Side-chain changes in a nanobody aimed at a Patescibacteria four-helix bundle

The target, a four-helix bundle protein from the Patescibacteria group (possibly one domain of it): MTKDKWHKMSLAQQMGNIGSEVYRLINSKEKGDSKSAQSSFIRALELIDLTIEDKRWKGRLFEILRLREIICNFYLDKNVYNVSVENLNKYFIPFALISNQRILQ

The starting nanobody, numbered sequentially along the chain: QVQLVESGGGLVQAGDSLRLACAASGITFRLYNMGWFRQAPGKEREYIARIRLITNSTYYADSVKGRYTISRDNAKNTAYLQMNSLKPEDTANYYCAATDFLYPYFREEDIQYWGQGTQVTVSS

Folding the sequences together gives this model.
Amino acid sequence: MTKDKWHKMSLAQQMGNIGSEVYRLINSKEKGDSKSAQSSFIRALELIDLTIEDKRWKGRLFEILRLREIICNFYLDKNVYNVSVENLNKYFIPFALISNQRILQ
Amino acid sequence: QVQLVESGGGLVQAGDSLRLACAASGITFRLYNMGWFRQAPGKEREYIARIRLITNSTYYADSVKGRYTISRDNAKNTAYLQMNSLKPEDTANYYCAATDFLYPYFREEDIQYWGQGTQVTVSS
């Protein structure tokens, strides 16, 4: 994903795409598929770090950085923030719904 | 055991170029931010450049911007600093530094591993 393309997307679109990779990460870890889990984690890191570099979200960086920490700690099997898998997935659902509204007609 | 080993330093003339290398071992290199600091005699250590993991987003201090280029080769577990148009004030001991993916902002207090340094001396 190029930086220019990513920074033209809304926050909801960016978070929806990040959430898709986090969902794959969760499923891969549950199956014990460490290779797929690492691939999904690396893609999630790429996308969220591109979001962190997006100057439009300067006022929301605390939230985005906290989410990044939660994803990283989940990958490492550390539950520092006591965030369940269910709650992590639920965080992304509103963004996915918003980003798909134009497509659904 | 984690090691960062710098090479490529030396004595050069003003206007010359040098390329520093930082070979890493004992880490999953692609999951680390890599950066360079320098310290001249009697001065505080200066943060000069960083390249982020995965995105390869770069940062340069104003003192070196436009003259220095940081890069990385994940296949060789090596970070590079290309230094062009060198000035006598660039004379310093140059240190490679690394932080893992938990630390998206390459800050000195978050550095997990340091190299031993390589001396660059630029004569007038």

The site is a helical surface where hydrophobic and charged residues mix. In the nanobody's CDR3, F101 lies against target F41, L45, C72 and L76, and its backbone hydrogen bonds to target R68. Binder L102, P104 and Y105 meet target L76, R68 and L65, respectively. In CDR2, I54 covers target I42, L45 and E46, T55 touches target E46 and L50, and R52 and S57 make polar contacts with target E53. CDR1's R30 rests on target I42. Every structure and outcome here is computed, with no binding measurements behind it.

The first candidate, F101S, ranks far worse than the start. No reliable pose emerges, probably because a small polar serine cannot replace a ring that covers target F41, L45, C72 and L76.

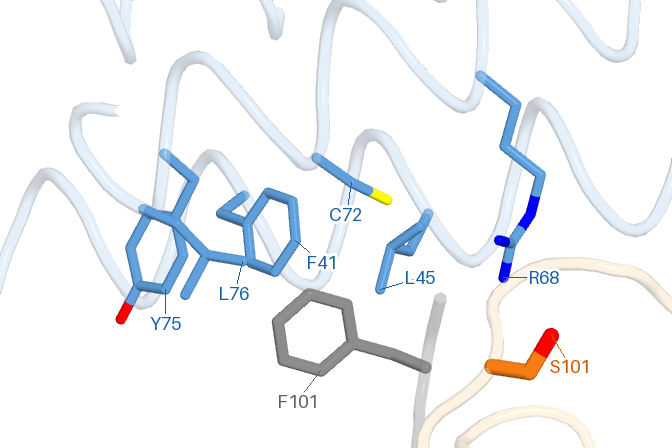
F101S overlaid on the earlier pose near target F41, L45, C72 and L76, with the old side chain gray, the new one orange and target residues blue. In every panel, a dashed line is a polar contact in that particular model; the text follows the consensus of the predictions, so the two can differ.

I54F, in CDR2, ranks better and becomes the working design. Phenylalanine meets the same target I42, L45 and E46, perhaps with a better fit. Binder L31 also gains target I42 and binder T55 gains target D49 and E53, while binder L102 leaves target L76.

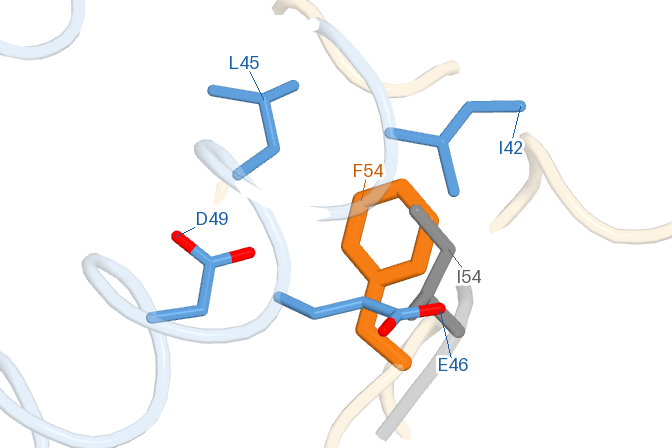
I54F beside target I42, L45, E46 and D49.

P104L is predicted to destabilize the complex severely. Proline sits against target R68, whereas the leucine variant has no dependable pose. Both the side-chain shape and the backbone's freedom change, and the contacts cannot say which matters.

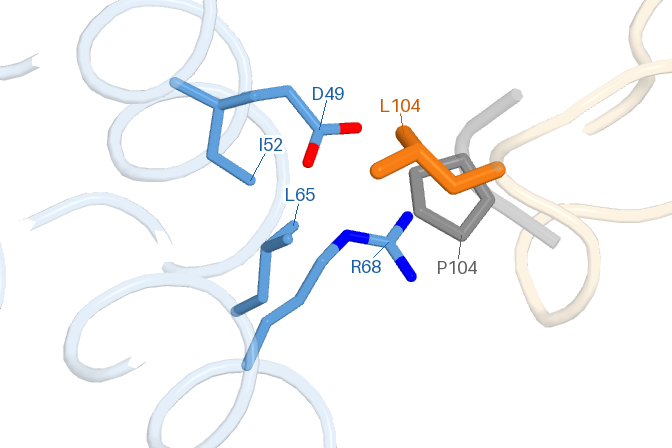
P104L near target D49, I52, L65 and R68.

The pair S57G/Y105F ranks worse. Binder S57 only grazes target K3 and E53 in the working design, and glycine still grazes E53. F105 stays on target L65, as tyrosine does. Each substitution removes a hydroxyl, but the contacts reveal no clear cause.

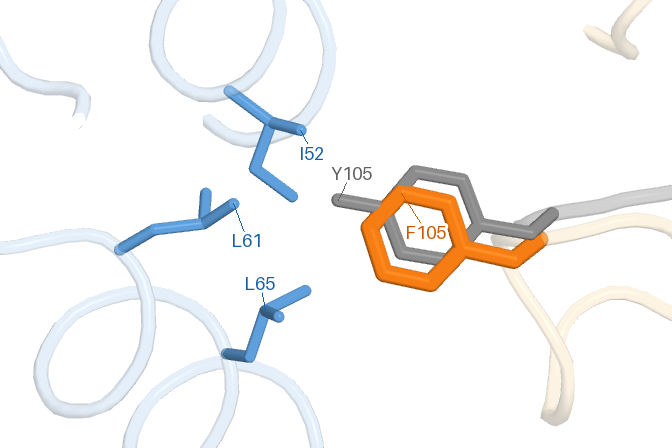
Y105F near target I52, L61 and L65.

With R30W/F101S, the ranking falls a long way. Neither new residue keeps a steady contact, and the nanobody shifts: its F54 moves from target I42 to F41 and C72, and its R52 trades the salt bridge with target E53 for a likely repulsion from target R68. F101S does comparable harm alone, so tryptophan's role is unknown.

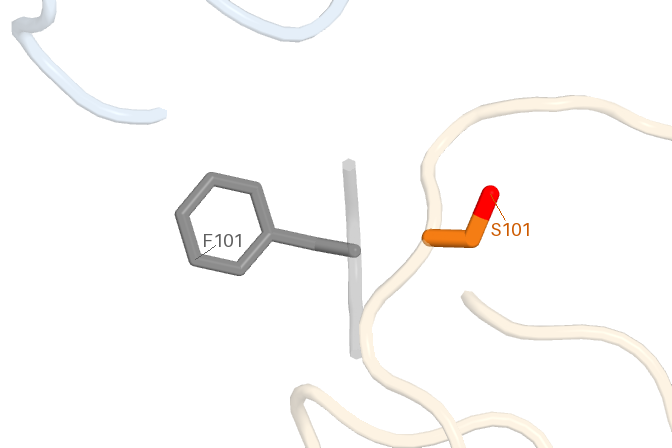
F101S with the old binder overlaid on the new pose and no target residue near enough to draw.

L102K/Y105F ranks below the working design. Binder L102 lies on target C72, while lysine lies on target L76, and F105 again keeps target L65. A charge beside a hydrophobic patch may be costly, but Y105F appears in the earlier unfavorable pair too, so either substitution could be responsible.

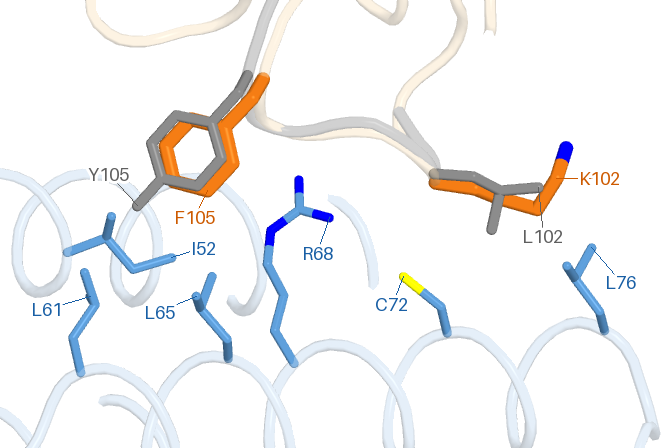
L102K/Y105F with target L65, R68, C72 and L76.

R30S is predicted to destabilize the complex. The arginine only brushes target Q38 and I42, and the shorter serine holds no steady contact. So light a touch hardly explains the drop.

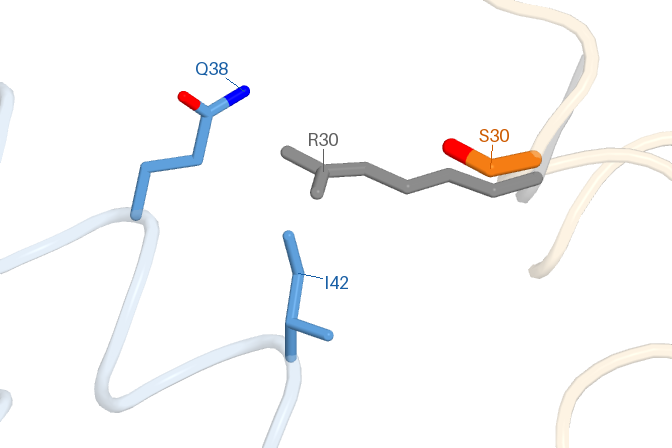
R30S near target Q38 and I42.

Next is P104D, which ranks far worse. An acid might seem a natural partner for target R68, which the proline touches, but the variant yields no trustworthy pose. A nearby opposite charge is evidently not enough.

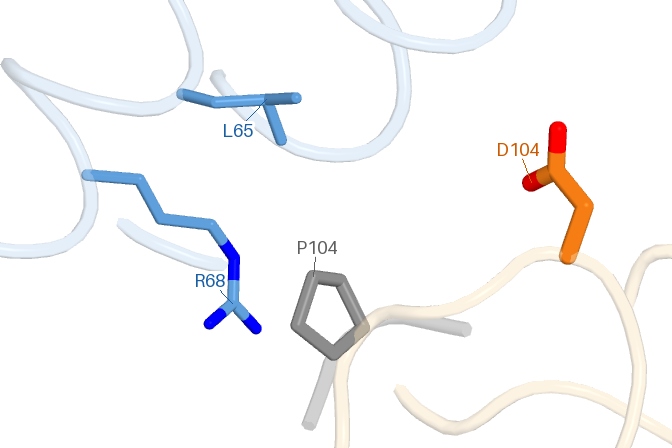
P104D overlaid on the earlier pose beside target L65 and R68.

F101V ranks worse. Valine retains target F41, L45 and C72 and the backbone hydrogen bond to target R68, but falls short of target L76, to which binder L102 moves from C72. The smaller hydrophobic group seems to fill the patch only partly.

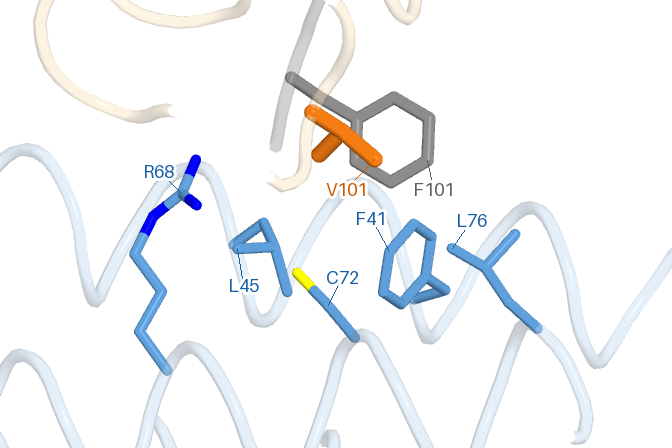
F101V with target F41, L45, R68, C72 and L76.

For R52H/P104Q, the prediction is strong destabilization. With no convincing pose, neither binder R52's salt bridge to target E53 nor the proline's contact with target R68 has a visible replacement. Histidine is shorter than arginine and mostly neutral, but the two substitutions' effects cannot be separated.

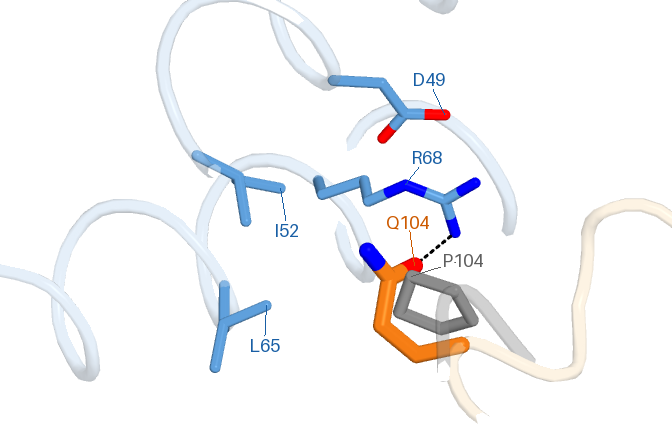
P104Q near target D49, I52, L65 and R68.

F54W ranks much worse. Tryptophan keeps target I42, L45 and E46 and extends to D49. Binder L102 gains target L76, but binder L31 loses target I42. The larger ring may crowd this spot and push CDR1 away, so touching more of the target need not help.

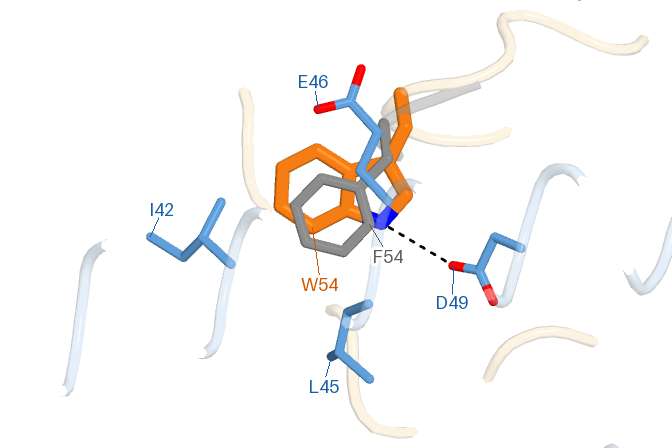
F54W beside target I42, L45, E46 and D49.

L102F leaves the ranking about level and is not carried forward. Phenylalanine keeps leucine's contact with target C72, adds target E69 and makes a backbone hydrogen bond to target R68. The position appears to have room for a ring without profiting from it.

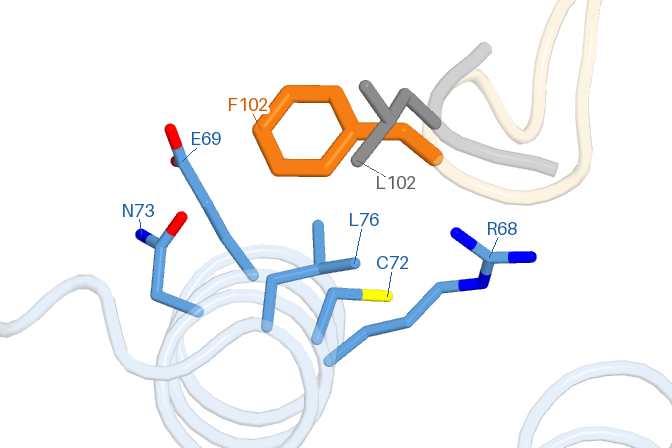
L102F with target R68, E69 and C72.

F54L is predicted to stabilize the complex and becomes the working design. Leucine covers the same target I42, L45 and E46, while binder L102 moves from target C72 back to L76. Isoleucine, phenylalanine and leucine share these partners yet rank differently, which suggests that shape matters more than bulk here.

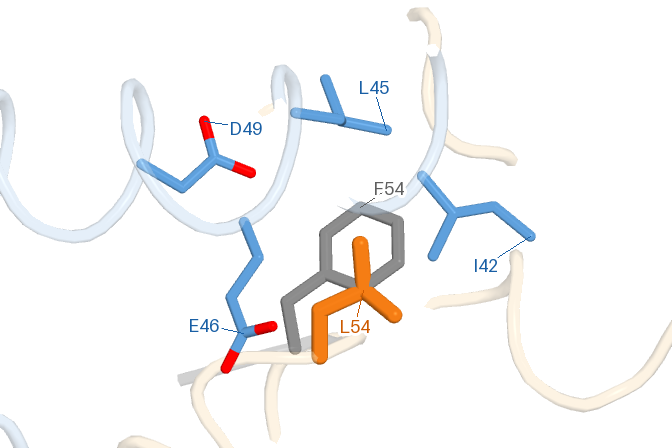
F54L beside target I42, L45, E46 and D49.

In CDR1, L31V ranks far worse. Leucine reaches target I42, and the shorter valine has no steady partner. The interface also rearranges: binder F29 meets target Q38 and Y75, binder Y32 hydrogen bonds to target D49, and binder S57 loses its hydrogen bond to target E53. Leucine's reach may help seat the loop.

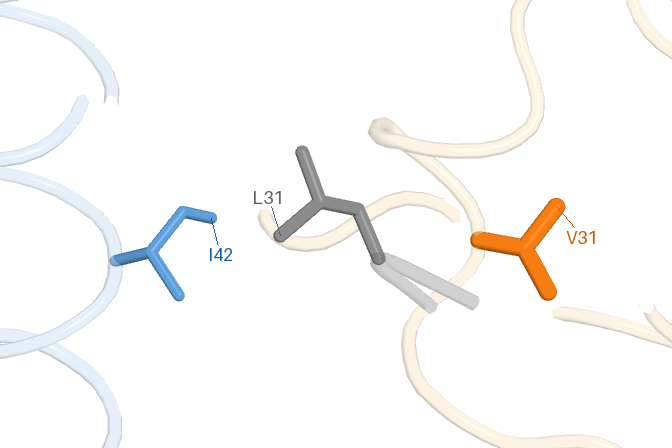
L31V near target I42.

On this working design, F101V ranks much worse. Valine keeps target L45, C72 and the backbone bond to R68, but now misses both F41 and L76, and binder L31 comes off target I42. The penalty for a smaller side chain apparently depends on the surrounding residues.

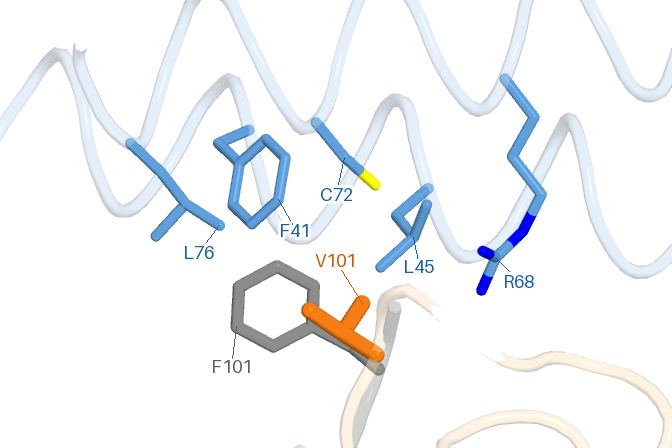
F101V with target F41, L45, R68, C72 and L76.

L53P lowers the ranking. Binder L53 only skims target L45 and D49, and proline makes no lasting contact. Binder S57 settles against target E53 and binder L102 gains target C72, but binder L31 loses target I42. Proline may distort CDR2 and disturb the neighboring loop.

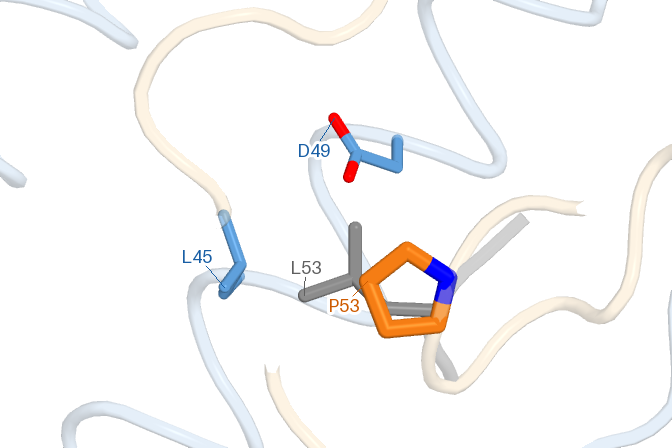
L53P near target L45 and D49.

R52K/L53P is predicted to destabilize the complex greatly. Lysine preserves the salt bridge to target E53, and proline again lacks a steady partner. Binder S57 and L102 gain target K3 and C72, but binder L31, P104 and Y105 lose target I42, R68 and L65, respectively. The drop exceeds that of L53P alone, suggesting that charge alone cannot replace arginine, at least beside proline.

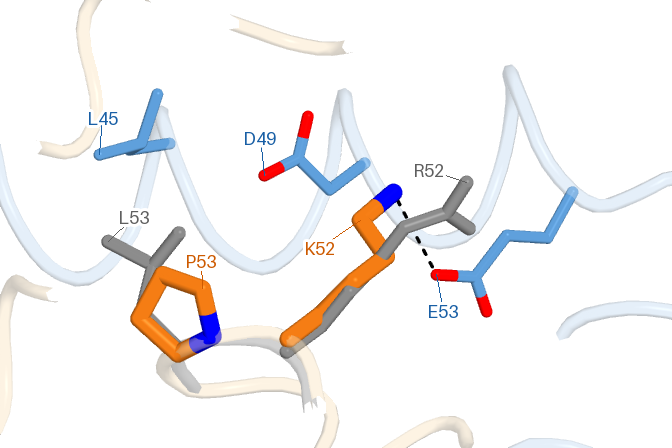
R52K/L53P with target L45, D49 and E53.

P104Y/Y105R ranks better and becomes the working design. Where proline touches target L65 and R68, tyrosine keeps both and adds D49 and I52. Binder R105 gives up the old tyrosine's contact with target L65 and finds no steady partner. A ring with a polar tip plausibly suits this mixed surface in a way that leucine and aspartate do not, though neither substitution is tested alone.

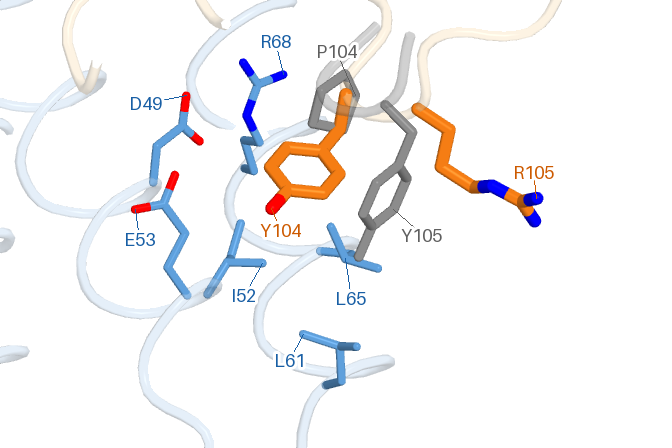
P104Y/Y105R with target D49, I52, L65 and R68.

That candidate is the best overall. It carries I54L/P104Y/Y105R relative to the start, ranks far above it and has a confidently predicted interface.

Its sequence: QVQLVESGGGLVQAGDSLRLACAASGITFRLYNMGWFRQAPGKEREYIARIRLLTNSTYYADSVKGRYTISRDNAKNTAYLQMNSLKPEDTANYYCAATDFLYYRFREEDIQYWGQGTQVTVSS

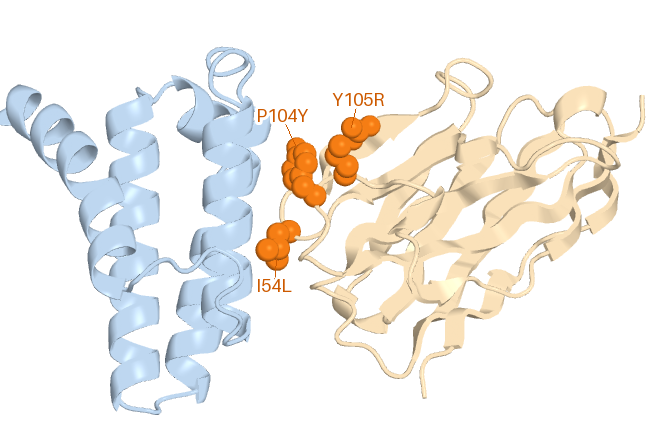
The final complex, with the target pale blue, the binder pale orange and side chains that differ from the start as orange spheres.

The predictions favor an interface built on shape-matched hydrophobic side chains. Binder position 101 does best with phenylalanine, spanning target F41, L45, C72 and L76 while its backbone bonds to R68. Binder position 54 prefers leucine over target I42, L45 and E46, and binder position 31 favors leucine's reach to target I42. Tyrosine at binder 104, together with arginine at 105, is favored for the surface formed by target D49, I52, L65 and R68. Binder T55 and S57 supply small polar groups that hydrogen bond to target E53, while binder 102 accepts leucine or phenylalanine.

The predictions argue against shrinking binder 101, 31 or 30, and against tryptophan at 54, proline at 53, and leucine or aspartate at 104. They also lean toward keeping binder R52, although it is only ever changed alongside another residue and its salt bridge is not among the final contacts.